The target is putative xanthine dehydrogenase subunit A from Bacillota.

Target sequence: MDDRMVQAVYDVQQSGAQAALVSIIATRGSTPRKAGAQMLVYRDGRVIGTIGGGCAEAEVRVQALTALDDNRCFTYRVLMTGETAANEGMACGGMMEVFVQVV

Starting nanobody, numbered sequentially along its chain: EVQLVESGGGLVQPGRSLTLSCAASGFTLSSKVMGWYRQAPGKQRELVAAIAVDVKLYADSVKGRFTISRDNAKNSIYLQMNSLRPEDTALYYCARISGGYSFTSPTVWGQGTQVTVSS

Modelled complex:
Amino acid sequence: MDDRMVQAVYDVQQSGAQAALVSIIATRGSTPRKAGAQMLVYRDGRVIGTIGGGCAEAEVRVQALTALDDNRCFTYRVLMTGETAANEGMACGGMMEVFVQVV
Amino acid sequence: EVQLVESGGGLVQPGRSLTLSCAASGFTLSSKVMGWYRQAPGKQRELVAAIAVDVKLYADSVKGRFTISRDNAKNSIYLQMNSLRPEDTALYYCARISGGYSFTSPTVWGQGTQVTVSS
Repeated sequence: MDDRMVQAVYDVQQSGAQAALVSIIATRGSTPRKAGAQMLVYRDGRVIGTIGGGCAEAEVRVQALTALDDNRCFTYRVLMTGETAANEGMACGGMMEVFVQVV
Repeated sequence: EVQLVESGGGLVQPGRSLTLSCAASGFTLSSKVMGWYRQAPGKQRELVAAIAVDVKLYADSVKGRFTISRDNAKNSIYLQMNSLRPEDTALYYCARISGGYSFTSPTVWGQGTQVTVSS
């Protein structure tokens, strides 16, 4: 976690703001980011960090917002399709697994 | 009481367009993750599109043809369906989405609106 992310998480915890922290815990195939990459998703949709961009990141941002709605932590597996992977610069069939937690 | 009411389905020819509407009551949908699902005969219900704040998701089979949108003033979401194909024939449901389950277990459903694409 880089210094910006550490500070953002701390600020959320101190302010009582609502955010979900997303961390890549596993990857297979070609992905833009590797395990350990993180993204912080706020209730209003703002994001700090990235897990690779594109449709995969959009899908995980939606999951992060549901985690806030449900007040739940969970893992989630997102698969890259051939079309999606090509559009986002990933190899066909890439996969990542993320941990989504409310902070 | 929380309710979702779909409308706008019908019988259309391939290549034509339809717009589905879903009105929410009993909650403010702009603060929730919402989506459209469909169920074809003999198939499992599948996510078609989802909207969360400014993020939109689409099933691969509908990308470039379908557009989800939200009108917060009307507490409603819409699905613009262009270039319809016979494979799009299904009962379409509006839903409030719960996460972590690959979008298979929404918390609130509407009754559905039928879309039939046939020559």

Every structure and outcome here is a computer prediction, not a laboratory measurement.

What does mutating the binder's phenylalanine 103 to proline do to affinity for the target?

It leaves predicted affinity about the same. In CDR3, Phe103 rests against the target's Glu59, Val62 and Gln63, whereas proline makes no lasting contact. The binder shifts, rearranging its CDR2 contacts, which may offset the loss. The starting design remains the reference, the best so far.

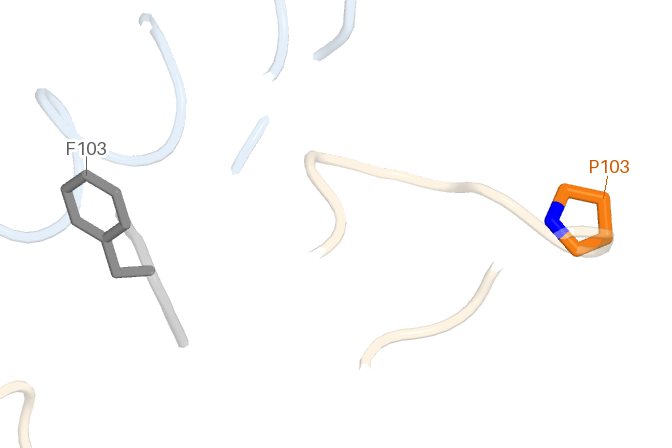
Phenylalanine 103 to proline, with the old binder overlaid on the new pose, the old side chain gray and the new orange; target residues, blue elsewhere, are too distant to appear. Throughout, dashed lines are the polar contacts of just the one model drawn; the text follows the consensus of the predictions, so the two can differ.

Do isoleucine 97 to serine and glycine 99 to histidine together reduce the binder's affinity?

Yes, they are predicted to reduce it. In the reference's CDR3, Ile97 grazes the target's Thr66, and the Gly99 backbone hydrogen-bonds to target Thr66 and Arg72. The mutant cannot be placed reliably, and neither mutation can be blamed alone.

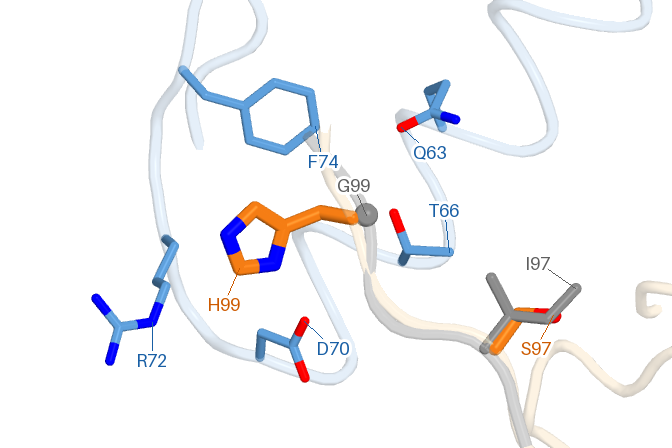
Isoleucine 97 to serine and glycine 99 to histidine, with target Thr66, Asp70 and Arg72.

True or false: lysine 32 to histidine with valine 33 to histidine would cost some binding?

True, binding is predicted to weaken. In CDR1, Lys32 only brushes the target's Asp69, while Val33 sits against target Leu65 and Thr66. A larger, more polar ring may fit poorly in valine's place, but the pose is uncertain and the mutations are not separated.

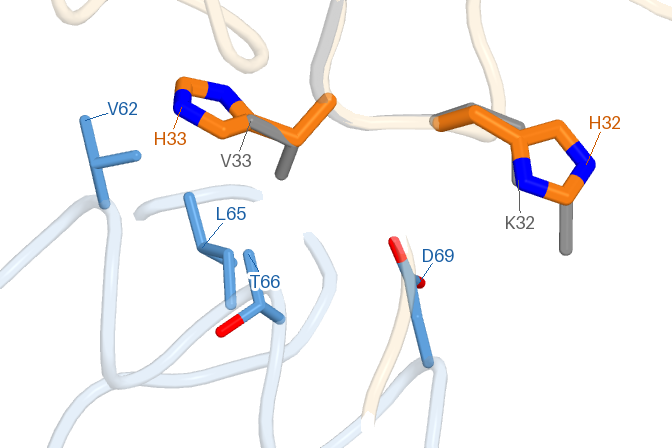
Lysine 32 and valine 33 to histidines, overlaid on the earlier pose, with target Leu65, Thr66 and Asp69.

How do valine 33 to glutamine and leucine 57 to tryptophan change affinity?

They probably lower it, according to the prediction. Both original side chains lie against a target helix, Val33 at Leu65 and Thr66, and CDR2's Leu57 at Ala58, Glu59 and Val62. Added polarity or bulk could spoil that fit, though no dependable pose emerges to show how.

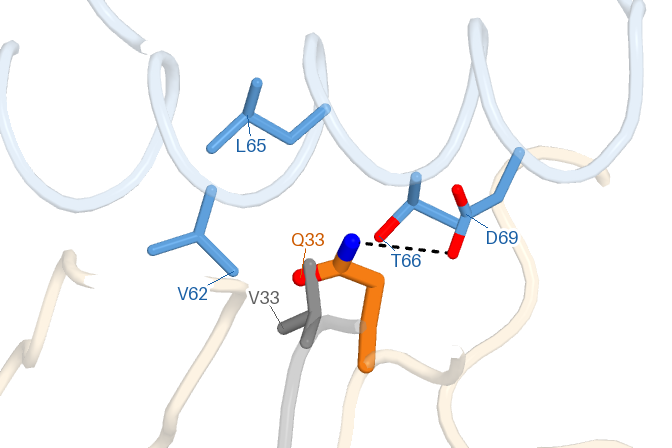
Valine 33 to glutamine, with target Val62, Leu65, Thr66 and Asp69.

Do serine 31 to asparagine and aspartate 54 to glycine make this a better binder?

Yes, predicted binding improves, and this mutant becomes the reference. Binder residue 31 skims the target's Arg43 and Asp69 both before and after. In CDR2, Asp54's salt bridge with target Arg61 gives way to a backbone hydrogen bond from Gly54, and neighbouring Val53 gains contact with target Gly45. Glycine's flexibility may let the loop settle more snugly.

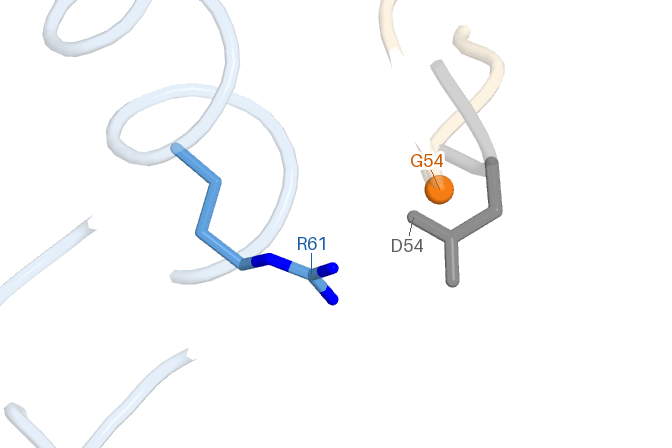
Aspartate 54 to glycine, with target Arg61.

What does phenylalanine 103 to proline do to affinity in this new reference?

It lowers predicted affinity. The ring's contacts with the target's Glu59, Val62 and Gln63 vanish again, this time with no new contacts elsewhere. That may be why a mutation tolerated earlier is costly here.

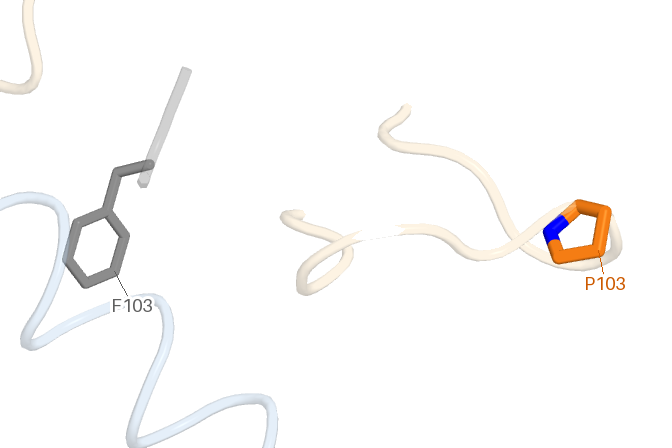
Phenylalanine 103 to proline, with the old binder overlaid on the new pose and no target residue near enough to draw.

Does reverting asparagine 31 to serine reduce the binder's affinity?

No, computed affinity stays about as it is. Serine loses a faint contact with the target's Arg43 and keeps one with Asp69. This points to Gly54 as the main source of the earlier gain. The reference keeps Asn31.

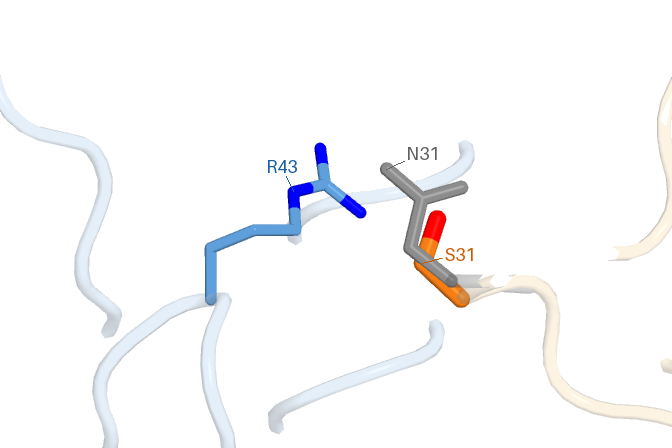
Asparagine 31 to serine, with target Arg43.

True or false: proline 106 to alanine would cost the binder some of its binding?

False; predicted binding rises greatly, and the mutant becomes the reference. Neither residue at this CDR3 position touches the target consistently, but the binder's Lys32 now settles against target Asp69. Removing proline's backbone constraint may help the loop adopt a better shape; the contacts alone do not explain so large a gain.

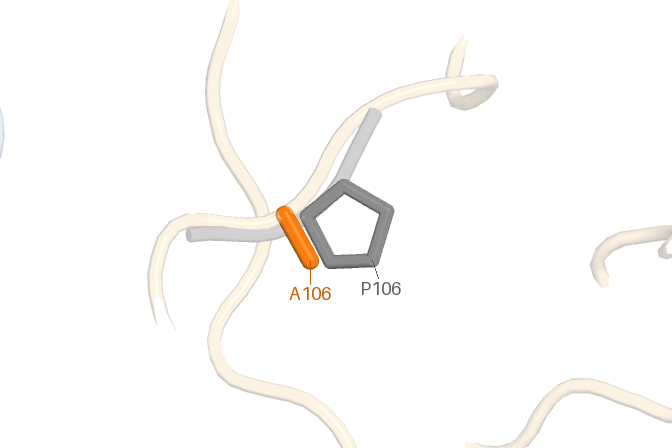
Proline 106 to alanine, with no target residue near enough to draw.

How does glycine 99 to leucine change affinity for the target?

It is predicted to lower it sharply. Leucine lies against the target's Thr66, Asp70, Arg72 and Phe74, and the backbone hydrogen bond moves from Arg72 to Asp70. However, the binder's Ser98 loses its hydrogen bond to target Asp70, and its Lys32 leaves target Asp69. The added side chain seems to displace more useful contacts than it makes.

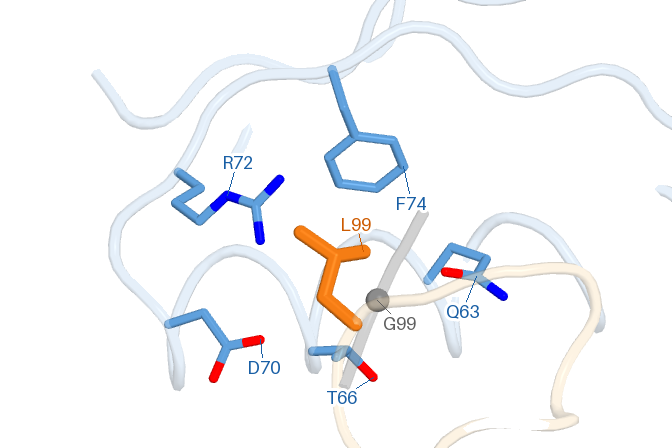
Glycine 99 to leucine, with target Thr66, Asp70, Arg72 and Phe74.

Do glycine 54 to alanine and serine 98 to glycine make this a better binder?

No, a far worse one in the prediction, with no trustworthy pose. Alanine may restrict the backbone that bonds to the target's Arg61, while glycine lacks the hydroxyl that serine offers target Asp70. Either or both could be responsible.

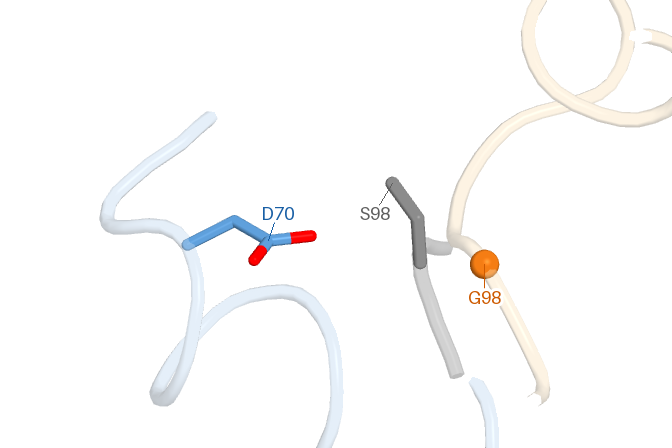
Serine 98 to glycine, with target Asp70.

What do lysine 32 to arginine and serine 102 to threonine do to affinity?

They leave modelled affinity essentially unchanged, so the reference stays. Arginine keeps a positive side chain against the target's Asp69, and threonine in CDR3, like serine, only just reaches target Tyr76.

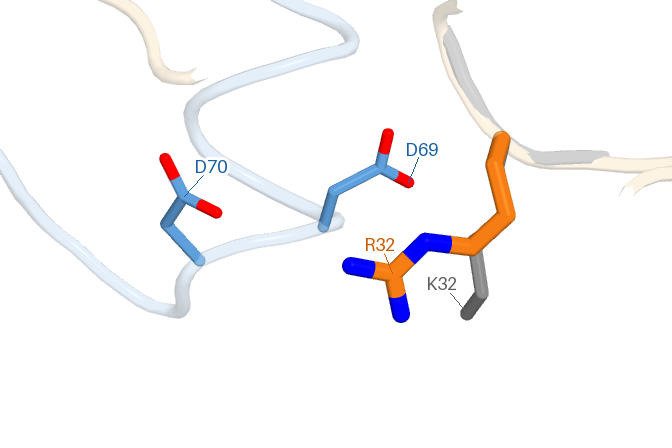
Lysine 32 to arginine, with target Asp69 and Asp70.

Do asparagine 31 to aspartate and glycine 100 to aspartate reduce the binder's affinity?

Yes, predicted affinity falls steeply. In the current reference, the Asn31 and Gly100 backbones hydrogen-bond to the target's Arg43 and Gln63, respectively. Both bonds disappear, as does the packing of binder Lys32. Asp31 merely grazes target Asp69, and Asp100 grazes target Gln63, Phe74 and Tyr76. Charge repulsion at the first site or lost flexibility at the second could contribute.

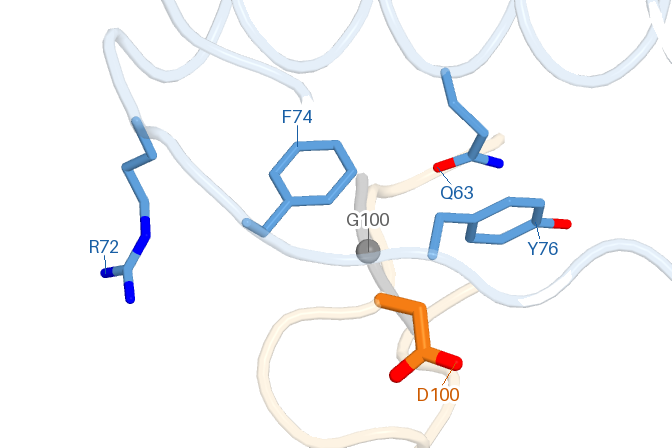
Glycine 100 to aspartate, with target Gln63, Arg72, Phe74 and Tyr76.

True or false: lysine 32 to arginine alone would cost some binding?

False; binding is predicted to be retained. Both long, positive side chains rest on the target's Asp69 and appear interchangeable. The reference keeps lysine.

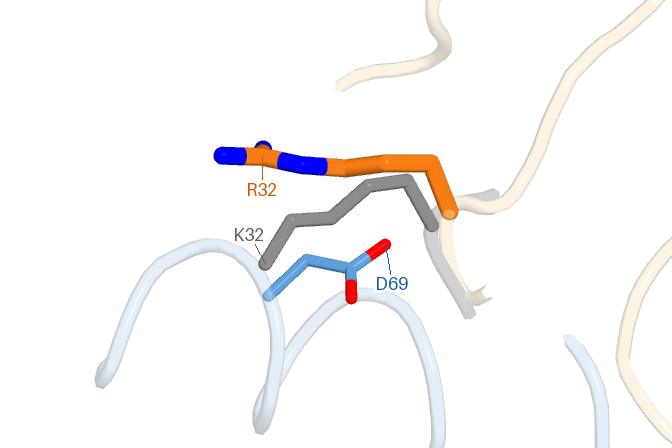
Lysine 32 to arginine, with target Asp69.

How do valine 53 to lysine and glycine 99 to tyrosine change affinity?

They are expected to lower it. Lys53 keeps valine's contact with the target's Asp44 but loses Gly45. Tyr99 lies against target Thr66, Asp70, Arg72 and Phe74, hydrogen-bonding to Arg72 and, through the backbone, Asp70. Binder Tyr101 also gains target Gln63 and Tyr76. Yet the binder's Lys32, Ser98 and Phe103 lose their respective contacts with target Asp69, Asp70 and Glu59. This resembles the disruption by leucine at 99, though Lys53 may share the blame.

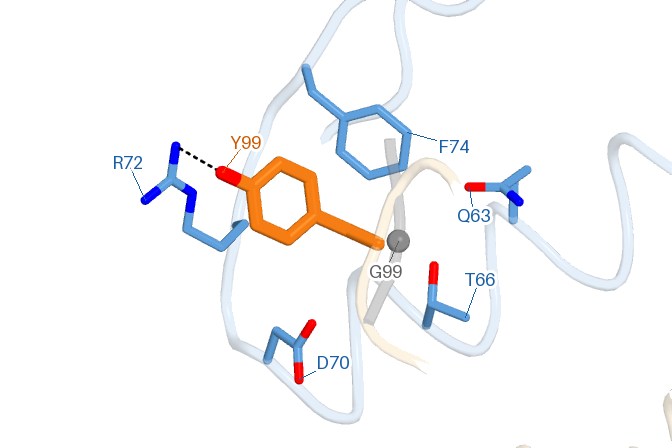
Glycine 99 to tyrosine, with target Thr66, Asp70, Arg72 and Phe74.

Does valine 53 to phenylalanine make this a better binder?

No, it is modelled as a much worse one. The ring keeps the target's Asp44 and reaches Arg43 and Leu65, but gives up Gly45. The binder also loses Gly54's bond to target Arg61 and Lys32's contact with target Asp69, suggesting that the bulk unseats the nearby loops.

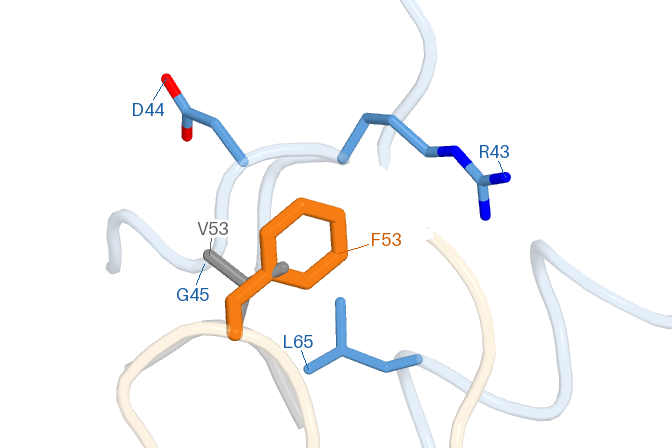
Valine 53 to phenylalanine, with target Arg43, Asp44, Gly45 and Leu65.

What does phenylalanine 103 to isoleucine do to affinity?

It lowers computed affinity. Where phenylalanine covers the target's Glu59, Val62 and Gln63, isoleucine only brushes Val62, Gln63 and Tyr76, and binder Lys32 comes away from target Asp69. Being hydrophobic is apparently not enough without the ring's reach and flat face.

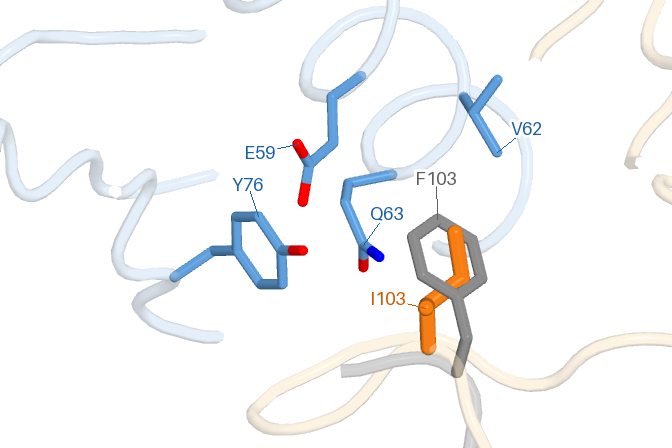
Phenylalanine 103 to isoleucine, with target Glu59, Val62, Gln63 and Tyr76.

Which design comes out best?

It carries serine 31 to asparagine, aspartate 54 to glycine and proline 106 to alanine, and is predicted to bind far better than the starting nanobody, with a confidently modelled interface.

Final sequence: EVQLVESGGGLVQPGRSLTLSCAASGFTLSNKVMGWYRQAPGKQRELVAAIAVGVKLYADSVKGRFTISRDNAKNSIYLQMNSLRPEDTALYYCARISGGYSFTSATVWGQGTQVTVSS

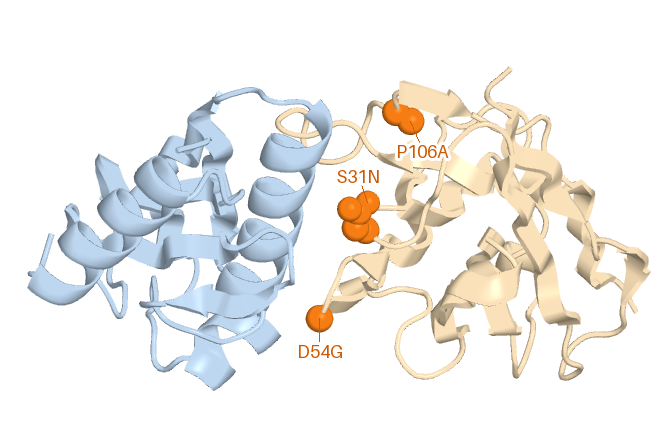
The final complex, with the target pale blue, the binder pale orange and the side chains that differ from the start as orange spheres.

What does this target want from a binder?

The predictions favor hydrophobic side chains along the target's helical stretch from Ala58 to Thr66, supplied by the binder's Val33, Val55, Leu57 and Phe103, with the ring preferred at 103. Compact Val53 suits the target's Asp44 and Gly45. Around this core, they favor lysine or arginine at binder position 32 against target Asp69, and Ser98 bonding to target Asp70. Binder glycines 54, 99 and 100 make backbone hydrogen bonds to target Arg61, Arg72 and Gln63, respectively. Alanine is strongly preferred to proline at binder position 106 despite making no steady contact, while position 31 accepts serine or asparagine.

The predictions discourage bulk at binder positions 53 and 99, where new contacts come at the expense of existing ones. Larger polar residues at 33, tryptophan at 57 and aspartates at 31 and 100 also look unpromising, though that evidence comes only from paired mutations.